Interviewer: The target is the conserved region of peptidase S26 from Alphaproteobacteria: MKIFPLMFLSCGALASTSFVHREPLVVWNASASVPIGLYAVQPIGDLAVTDLVVARPPAPLADWLTERHYLPKGAPLIKRVAALPGQKICRDGLAVSVDGIVMTQAREQDHADRPLPVWSGCFVLLPGEAFLLNWNEAASLDGRYFGAFPIEGVVGRAAPLWTREDD

The starting nanobody is: EVQLVESGGGVVQPGGSLRLSCAASGFEFVLLNMYWYRQAAGIERELIASIKGKDDIKYVDSVKGRFTISRDNSENTMYLQMNSLRAEDTGLYYCAAKHFSRRSEDPYWGQGTLVTVSS

The predicted pose of the binder on its target:
């Protein structure tokens, strides 16, 4: 008699966690583009420039990242929001700018001497788009190669729980 | 900057088969969403098949089960295998491409390849 109520409460708690935790609450970052470590995934409200976000790439990008061995299958990206709708993004040669301010440089090749994607010219971000760029990291694979990123792929805000100090 | 060149069109009898090709250049092919459209005389261009990444494939009902879209990323080429062709499949077939993240931009278009199904 008393065992059945405990089993029911336990099943209810497990079901609740299943419904609440469809997306991971915590992610591990092994990439050098942000500090290596453990990050909490917080609910996304209004995005702001400089926010660090967890983003799931759409199928074409996810396939490319996996085939090049840049990212394990199913792993999200952790990148900063460098621009939001209404802002102007340009790439002129290797120089990448937001609203006329050069933020970073792209590379022509990755660490294995394979070509990286090239886009050129300017565009204004449309509603539902963001520009994700870790501008302080020269080796980051981000909007300097991929252009705009769909906001619906942003899972949440990344907040550091524990990060390894670099030398 | 994306350039698309279709080939493989021709004249075929009803029930026959054709394979169309679309060679792409000017951007990283894997990052392109790729499409086949067709245009019959007096009708607007219609989407008939799409391939996004390796696994997101869609067809309109009129071609489902008869046409197969595929891509070879090593050759920067998309294909349309057309089987069990019918007279109503006659038309100009266009390859189209879009950057994976640009939802409201116009696609890049090829020049089209003509398919004629007649006895």
């Amino acid at each position: 008699m008393k065992i059945f109520p405990l089993m029911f409460l336990s099943c209810g708690a497990l079901a609740s966690t299943s419904f609440v935790h469809r997306e991971p609450l915590v992610v591990w970052n092994a990439s050098a583009s942000v500090p290596i470590g453990l990050y909490a995934v917080q609910p996304i409200g209004d995005l702001a420039v400089t926010d660090l976000v967890v983003a799931r790439p759409p199928a074409p990008l996810a396939d490319w990242l996996t085939e090049r061995h840049y990212l394990p299958k199913g792993a999200p990206l952790i990148k900063r929001v460098a621009a939001l709708p209404g802002q102007k993004i340009c790439r002129d040669g290797l120089a990448v700018s937001v609203d006329g301010i050069v933020m970073t440089q792209a590379r022509e090749q990755d660490h294995a001497d394979r070509p990286l994607p090239v886009w050129s010219g300017c565009f204004v971000l449309l509603p539902g788009e963001a520009f994700l760029l870790n501008w302080n990291e020269a080796a980051s694979l981000d909007g300097r190669y991929f252009g705009a990123f769909p906001i619906e792929g942003v899972v949440g805000r990344a907040a550091p729980l524990w990060t390894r100090e670099d030398d | 900057e994306v350039q698309l060149v279709e080939s493989g069109g021709g004249v075929v009898q009803p029930g026959g088969s054709l394979r169309l090709s679309c060679a792409a250049s000017g951007f990283e092919f894997v990052l392109l969403n790729m499409y086949w459209y067709r245009q019959a005389a007096g009708i607007e261009r219609e989407l008939i098949a799409s391939i996004k990444g390796k696994d997101d494939i869609k067809y309109v009902d009129s071609v489902k089960g008869r046409f197969t879209i595929s891509r070879d990323n090593s050759e920067n080429t998309m294909y349309l295998q057309m089987n069990s062709l019918r007279a109503e499949d006659t038309g100009l077939y266009y390859c189209a491409a879009k950057h994976f993240s640009r939802r409201s931009e116009d696609p890049y278009w090829g020049q089209g390849t003509l398919v004629t199904v007649s006895s």

Every structure and binding effect here is computed rather than measured.

The first design makes L31Y and S104Q, numbering sequentially along the chain. What happens?

Designer: L31, in the binder's CDR1, rests against the target's L61, W64 and P117, while S104 in CDR3 grazes target L126. Predicted affinity is lower, so the start remains the working design. No reliable pose emerges. Tyrosine may fit leucine's hydrophobic site poorly, but the two changes are not separated.

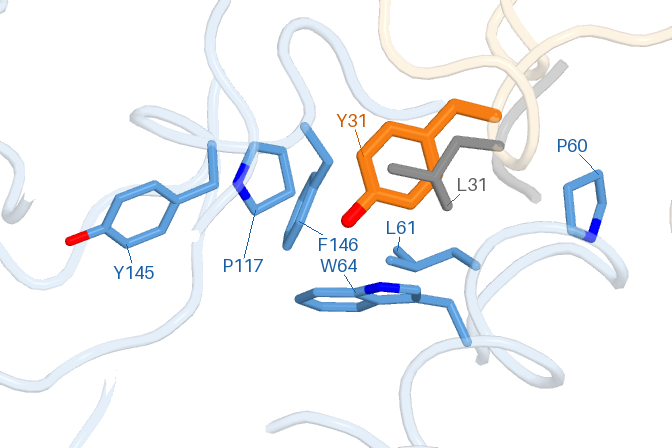
L31Y near target L61, W64 and P117, with the old side chain gray, the new one orange and target residues blue. Only one of the repeated predictions is pictured each time, with dashes for its possible hydrogen bonds; the text follows the consensus of the predictions, so the two can differ.

Interviewer: What about S101R in CDR3?

Designer: The serine lies against target A148 and hydrogen-bonds to its backbone. Predicted affinity is about the same, and serine stays. Arginine reaches target W119 and F146, but binder E28 loses target P117 and binder R102 loses its salt bridge to target E129. The gains and losses may cancel.

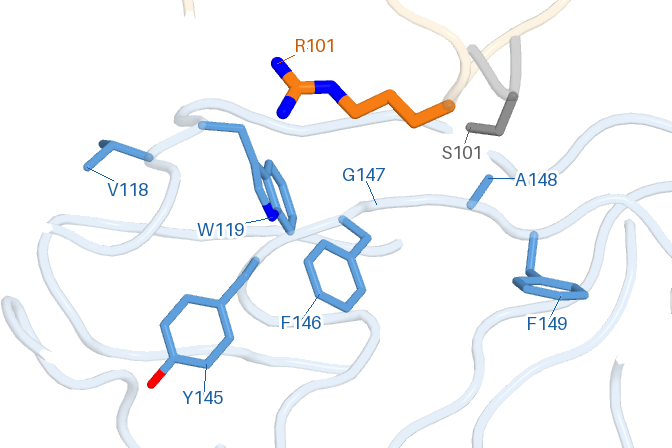
S101R with target W119, F146 and A148.

Interviewer: And F100L, next door?

Designer: The phenylalanine sits among target P58, P60, L61 and F146. Leucine gives lower predicted affinity and is dropped. The binder's placement becomes uncertain, though a smaller side chain plausibly covers this nonpolar patch less well.

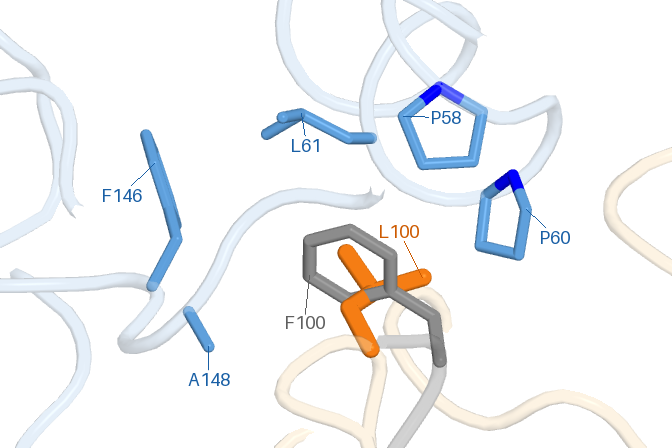
F100L with target P58, P60, L61 and F146.

Interviewer: How do V30G and R103N fare together?

Designer: V30 in CDR1 touches target W64, and R103 in CDR3 forms a salt bridge with target E152. Predicted affinity is much higher, and this becomes the working design. G30 only brushes target P60, N103 has no steady partner, and binder S101 gains contact with target F149. These contacts don't explain so large a gain, and neither change can take the credit alone.

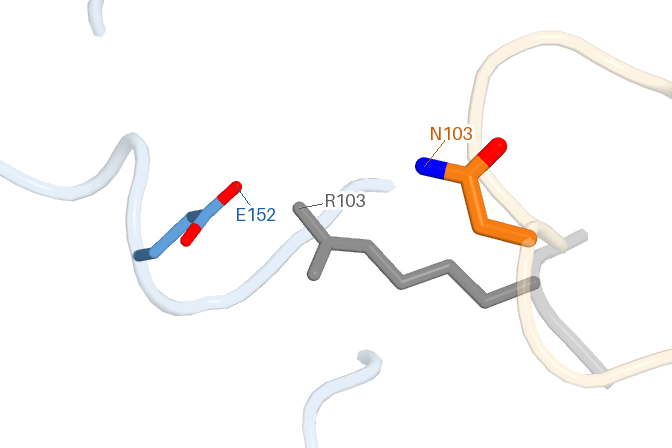
R103N with target E152.

Interviewer: What comes of combining L31M, G53L and K54W?

Designer: L31 now contacts target F146 as well as L61, W64 and P117. In CDR2, G53 skims target A59, P60 and D63, and K54 hydrogen-bonds through its backbone to that aspartate. The combination has much lower predicted affinity, so none of it is kept. Without a dependable pose, the cause could lie at any of the three positions.

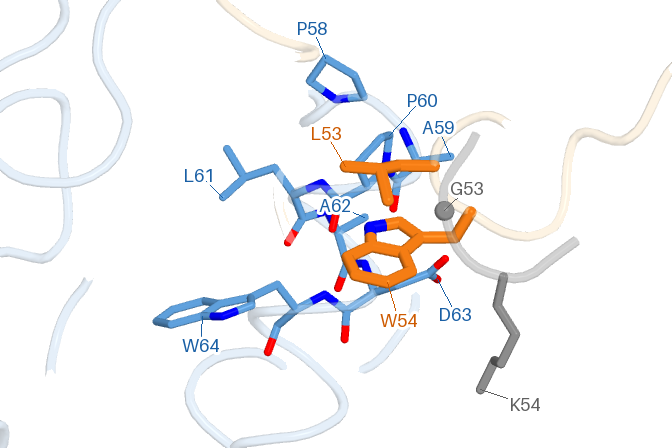
K54W and G53L laid onto the earlier design's pose, near target A59, P60 and D63.

Interviewer: And E28W with E105I?

Designer: E28 in CDR1 hydrogen-bonds to target W64 and lies against both it and P117. E105 in CDR3 just reaches target L126. Predicted affinity comes out lower, and both glutamates stay. Tryptophan settles against target P115, L116 and P117, and isoleucine against L126. Losing the bond to W64 may outweigh that new packing.

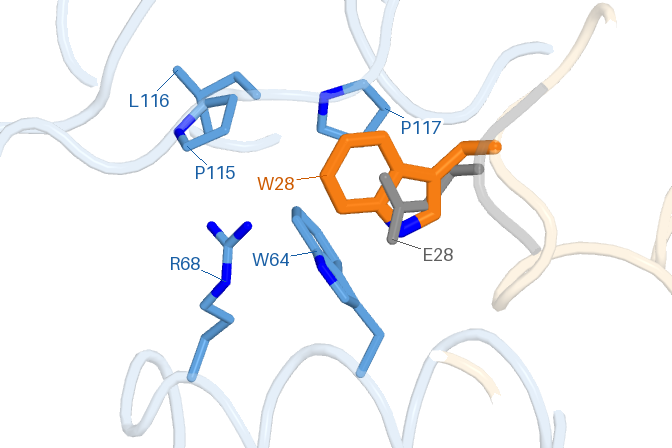
E28W with target W64, P115, L116 and P117.

Interviewer: What does G53L do by itself?

Designer: It replaces the glycine that skims target A59, P60 and D63. Predicted affinity is far lower, and the working design stands. There is no trustworthy pose, but leucine probably crowds the start of the target helix. This change alone could account for the triple variant's loss.

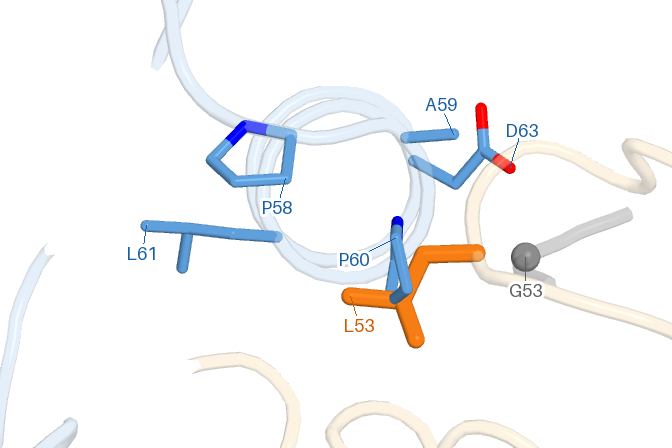
G53L laid onto the earlier design's pose, near target A59, P60 and D63.

Interviewer: And G53V?

Designer: The same lightly touching glycine is replaced, and again predicted affinity is much lower, so glycine stays. This pose is also unsettled. Valine is smaller than leucine but branches close to the backbone, where room may be scarce.

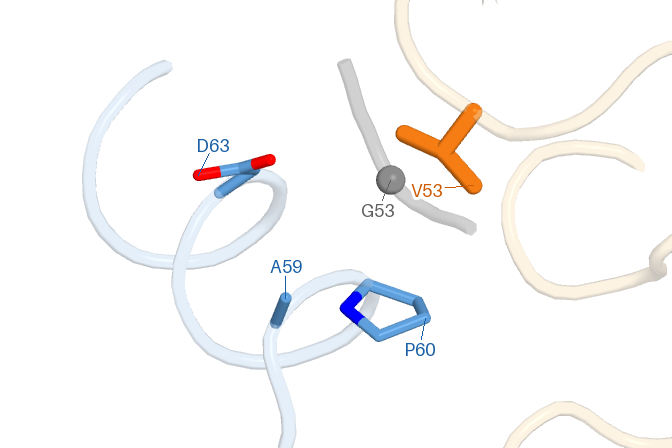
G53V with target A59, P60 and D63.

Interviewer: How about E28M?

Designer: That replaces the glutamate lying against target W64 and P117. The result is much lower predicted affinity, and the change is set aside. No clear binding pose appears. Methionine offers length without a carboxylate, suggesting that the charge, or accepting a hydrogen bond from the tryptophan, matters.

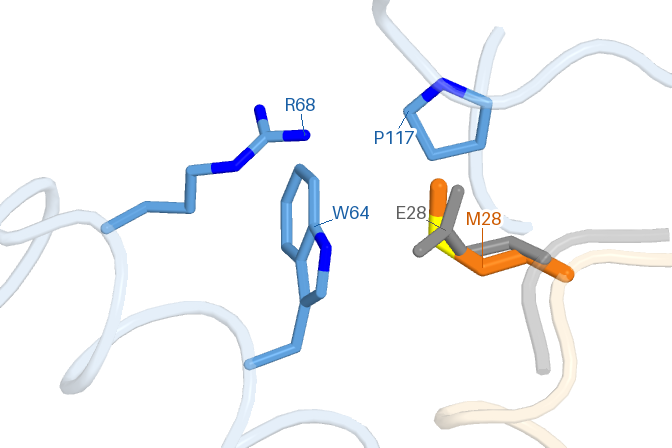
E28M with target W64, R68 and P117.

Interviewer: What about E28V with K52Q?

Designer: Besides that glutamate's contacts with target W64 and P117, this involves CDR2's K52, which leans on target P60. Predicted affinity is far lower, and neither is kept. The pose is uncertain and the share of K52Q unknown, but the result fits a preference for glutamate at 28.

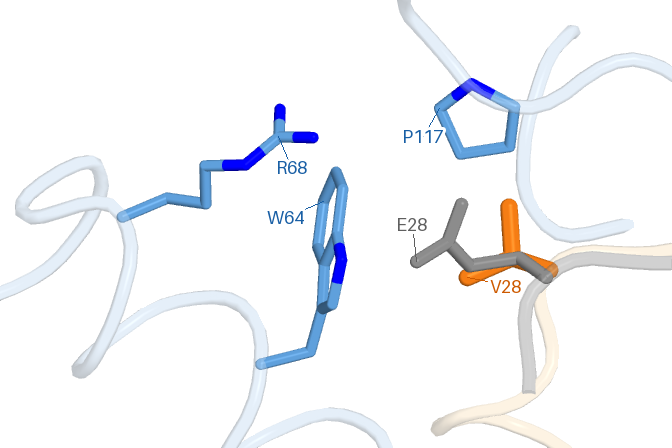
E28V with target W64, R68 and P117.

Interviewer: And H99S with F100I in CDR3?

Designer: H99 hydrogen-bonds to the backbone of target F146, and F100 covers target P58, P60, L61 and F146. Predicted affinity is essentially unchanged, and the working design stays. S99 has no steady contact, while I100 keeps all but P58. Binder S101 trades its earlier hydrogen bond and its contact with target F149 for backbone pairing with target F146 and A148 and contact with W119. That rearrangement may compensate for the lost ring. F100L had a different background, so this doesn't show that isoleucine beats leucine.

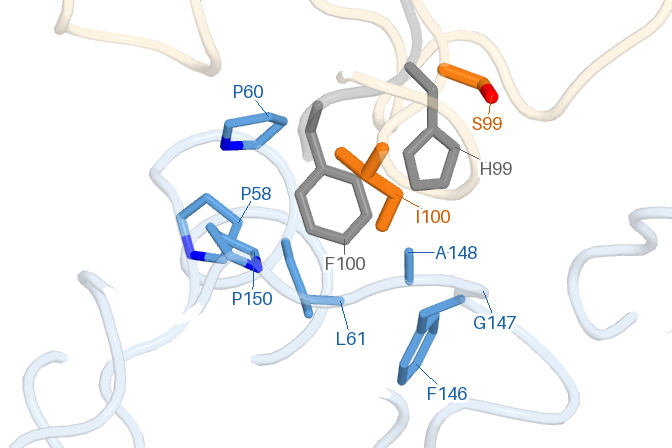
F100I and H99S with target P58, P60, L61 and F146.

Interviewer: What does R102I do?

Designer: This CDR3 arginine rests on target F123, hydrogen-bonds to the backbone of V124 and pairs with E129. Predicted affinity holds about level, and arginine stays. Isoleucine contacts target W119, F123 and G147, binder F27 gains target P117 and W119, and hydrogen bonds from binder H99 and S101 are lost or shifted. Nonpolar packing seems able to replace the polar contacts.

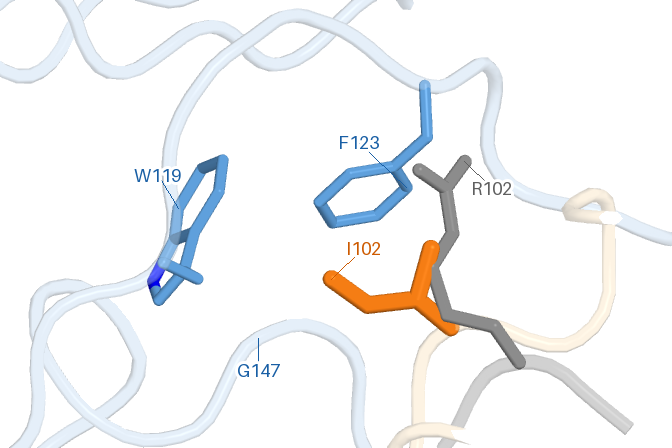
R102I with target W119, F123 and G147, the old binder laid onto the new pose.

Interviewer: How do N33Y, K52L and H99R fare?

Designer: N33 in CDR1 grazes target P60, K52 leans on the same proline, and H99 bonds to the backbone of target F146. Predicted affinity is higher, and all three enter the working design. Y33 now presses against P60, L52 only brushes target A59 and P60, and R99 has no steady partner. Binder S101 gains target G147 but loses F149 and its bond to A148, while binder R102 packs against target E129. An aromatic ring against proline is often favorable and may contribute, though no design isolates it.

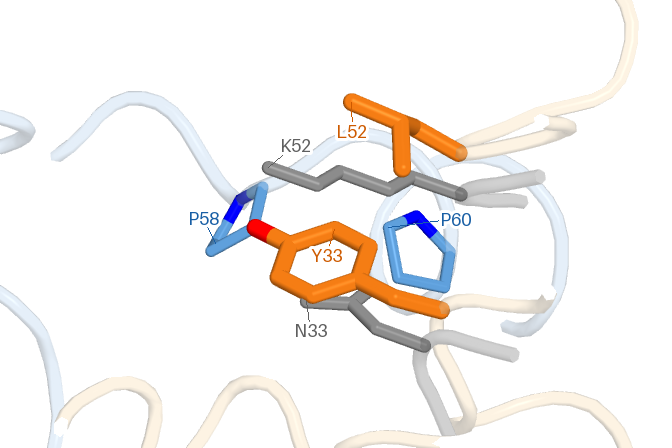
K52L and N33Y with target P58 and P60.

Interviewer: And S101G?

Designer: Here the serine hydrogen-bonds to the backbone of target F146 and touches G147 and A148. Glycine gives higher predicted affinity and is carried forward. It bonds backbone to backbone with target A148. Binder N103 gains a hydrogen bond to target E129 as binder R102 releases it, binder S104 settles on target L126, and binder L31 loses target F146. Glycine may let CDR3 fit the target loop more comfortably.

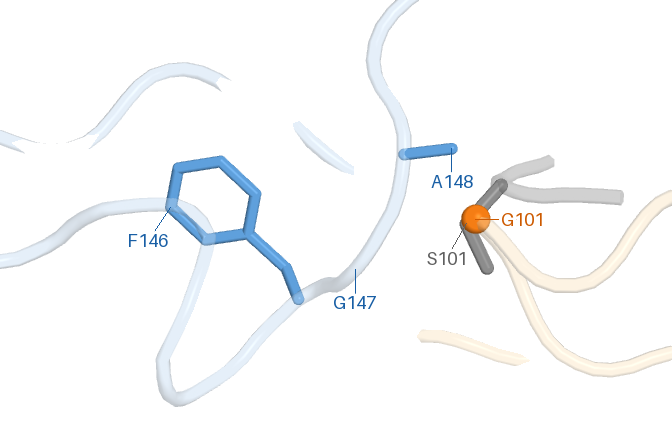
S101G with target F146, G147 and A148.

Interviewer: What about Y33F with G53H?

Designer: Y33 rests on target P60, and G53 lightly touches target A59 and D63. With this pair predicted affinity is lower, so neither is kept. F33 only grazes P60. H53 contacts A59, P60 and D63 and hydrogen-bonds to the aspartate, but binder K54 loses its own bond there. Binder N73 and L31 also lose target E67 and P117, respectively. Histidine may make room by displacing its neighbors, although the missing tyrosine hydroxyl could matter too.

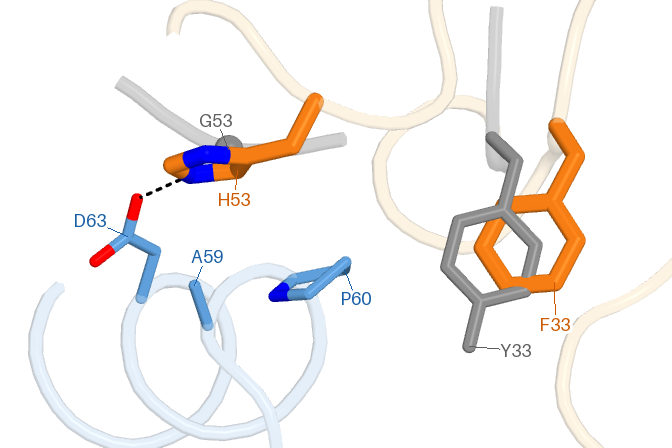
G53H and Y33F with target A59, P60 and D63.

Interviewer: Which design is best overall?

Designer: The one carrying V30G, N33Y, K52L, H99R, S101G and R103N, with a confidently modelled interface and much higher predicted affinity than the start: EVQLVESGGGVVQPGGSLRLSCAASGFEFGLLYMYWYRQAAGIERELIASILGKDDIKYVDSVKGRFTISRDNSENTMYLQMNSLRAEDTGLYYCAAKRFGRNSEDPYWGQGTLVTVSS

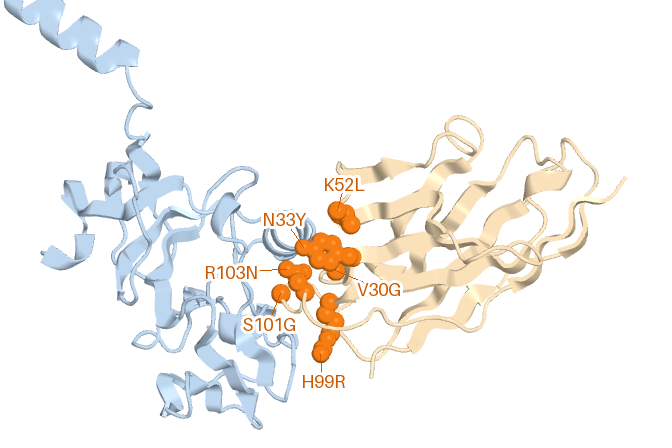
The whole final complex, target pale blue and binder pale orange, with side chains that differ from the start as orange spheres.

Interviewer: What does this target want from a binder?

Designer: The predictions favor glutamate at binder position 28, hydrogen-bonding to target W64 and pairing with R68, and leucine at 31 against target L61, W64 and P117. Phenylalanine at 100 covers target P58, P60, L61 and F146, with tyrosine at 33 also meeting P60. Glycine is favored at 53, beside binder K54's backbone bond to target D63, and at 101, which pairs with target A148. Position 102 accepts arginine or isoleucine against target F123, while glycine at 30 and asparagine at 103 are supported only as a pair. The predictions argue against adding a side chain at 53, putting a hydrophobic residue at 28, or simply swapping in leucine at 100.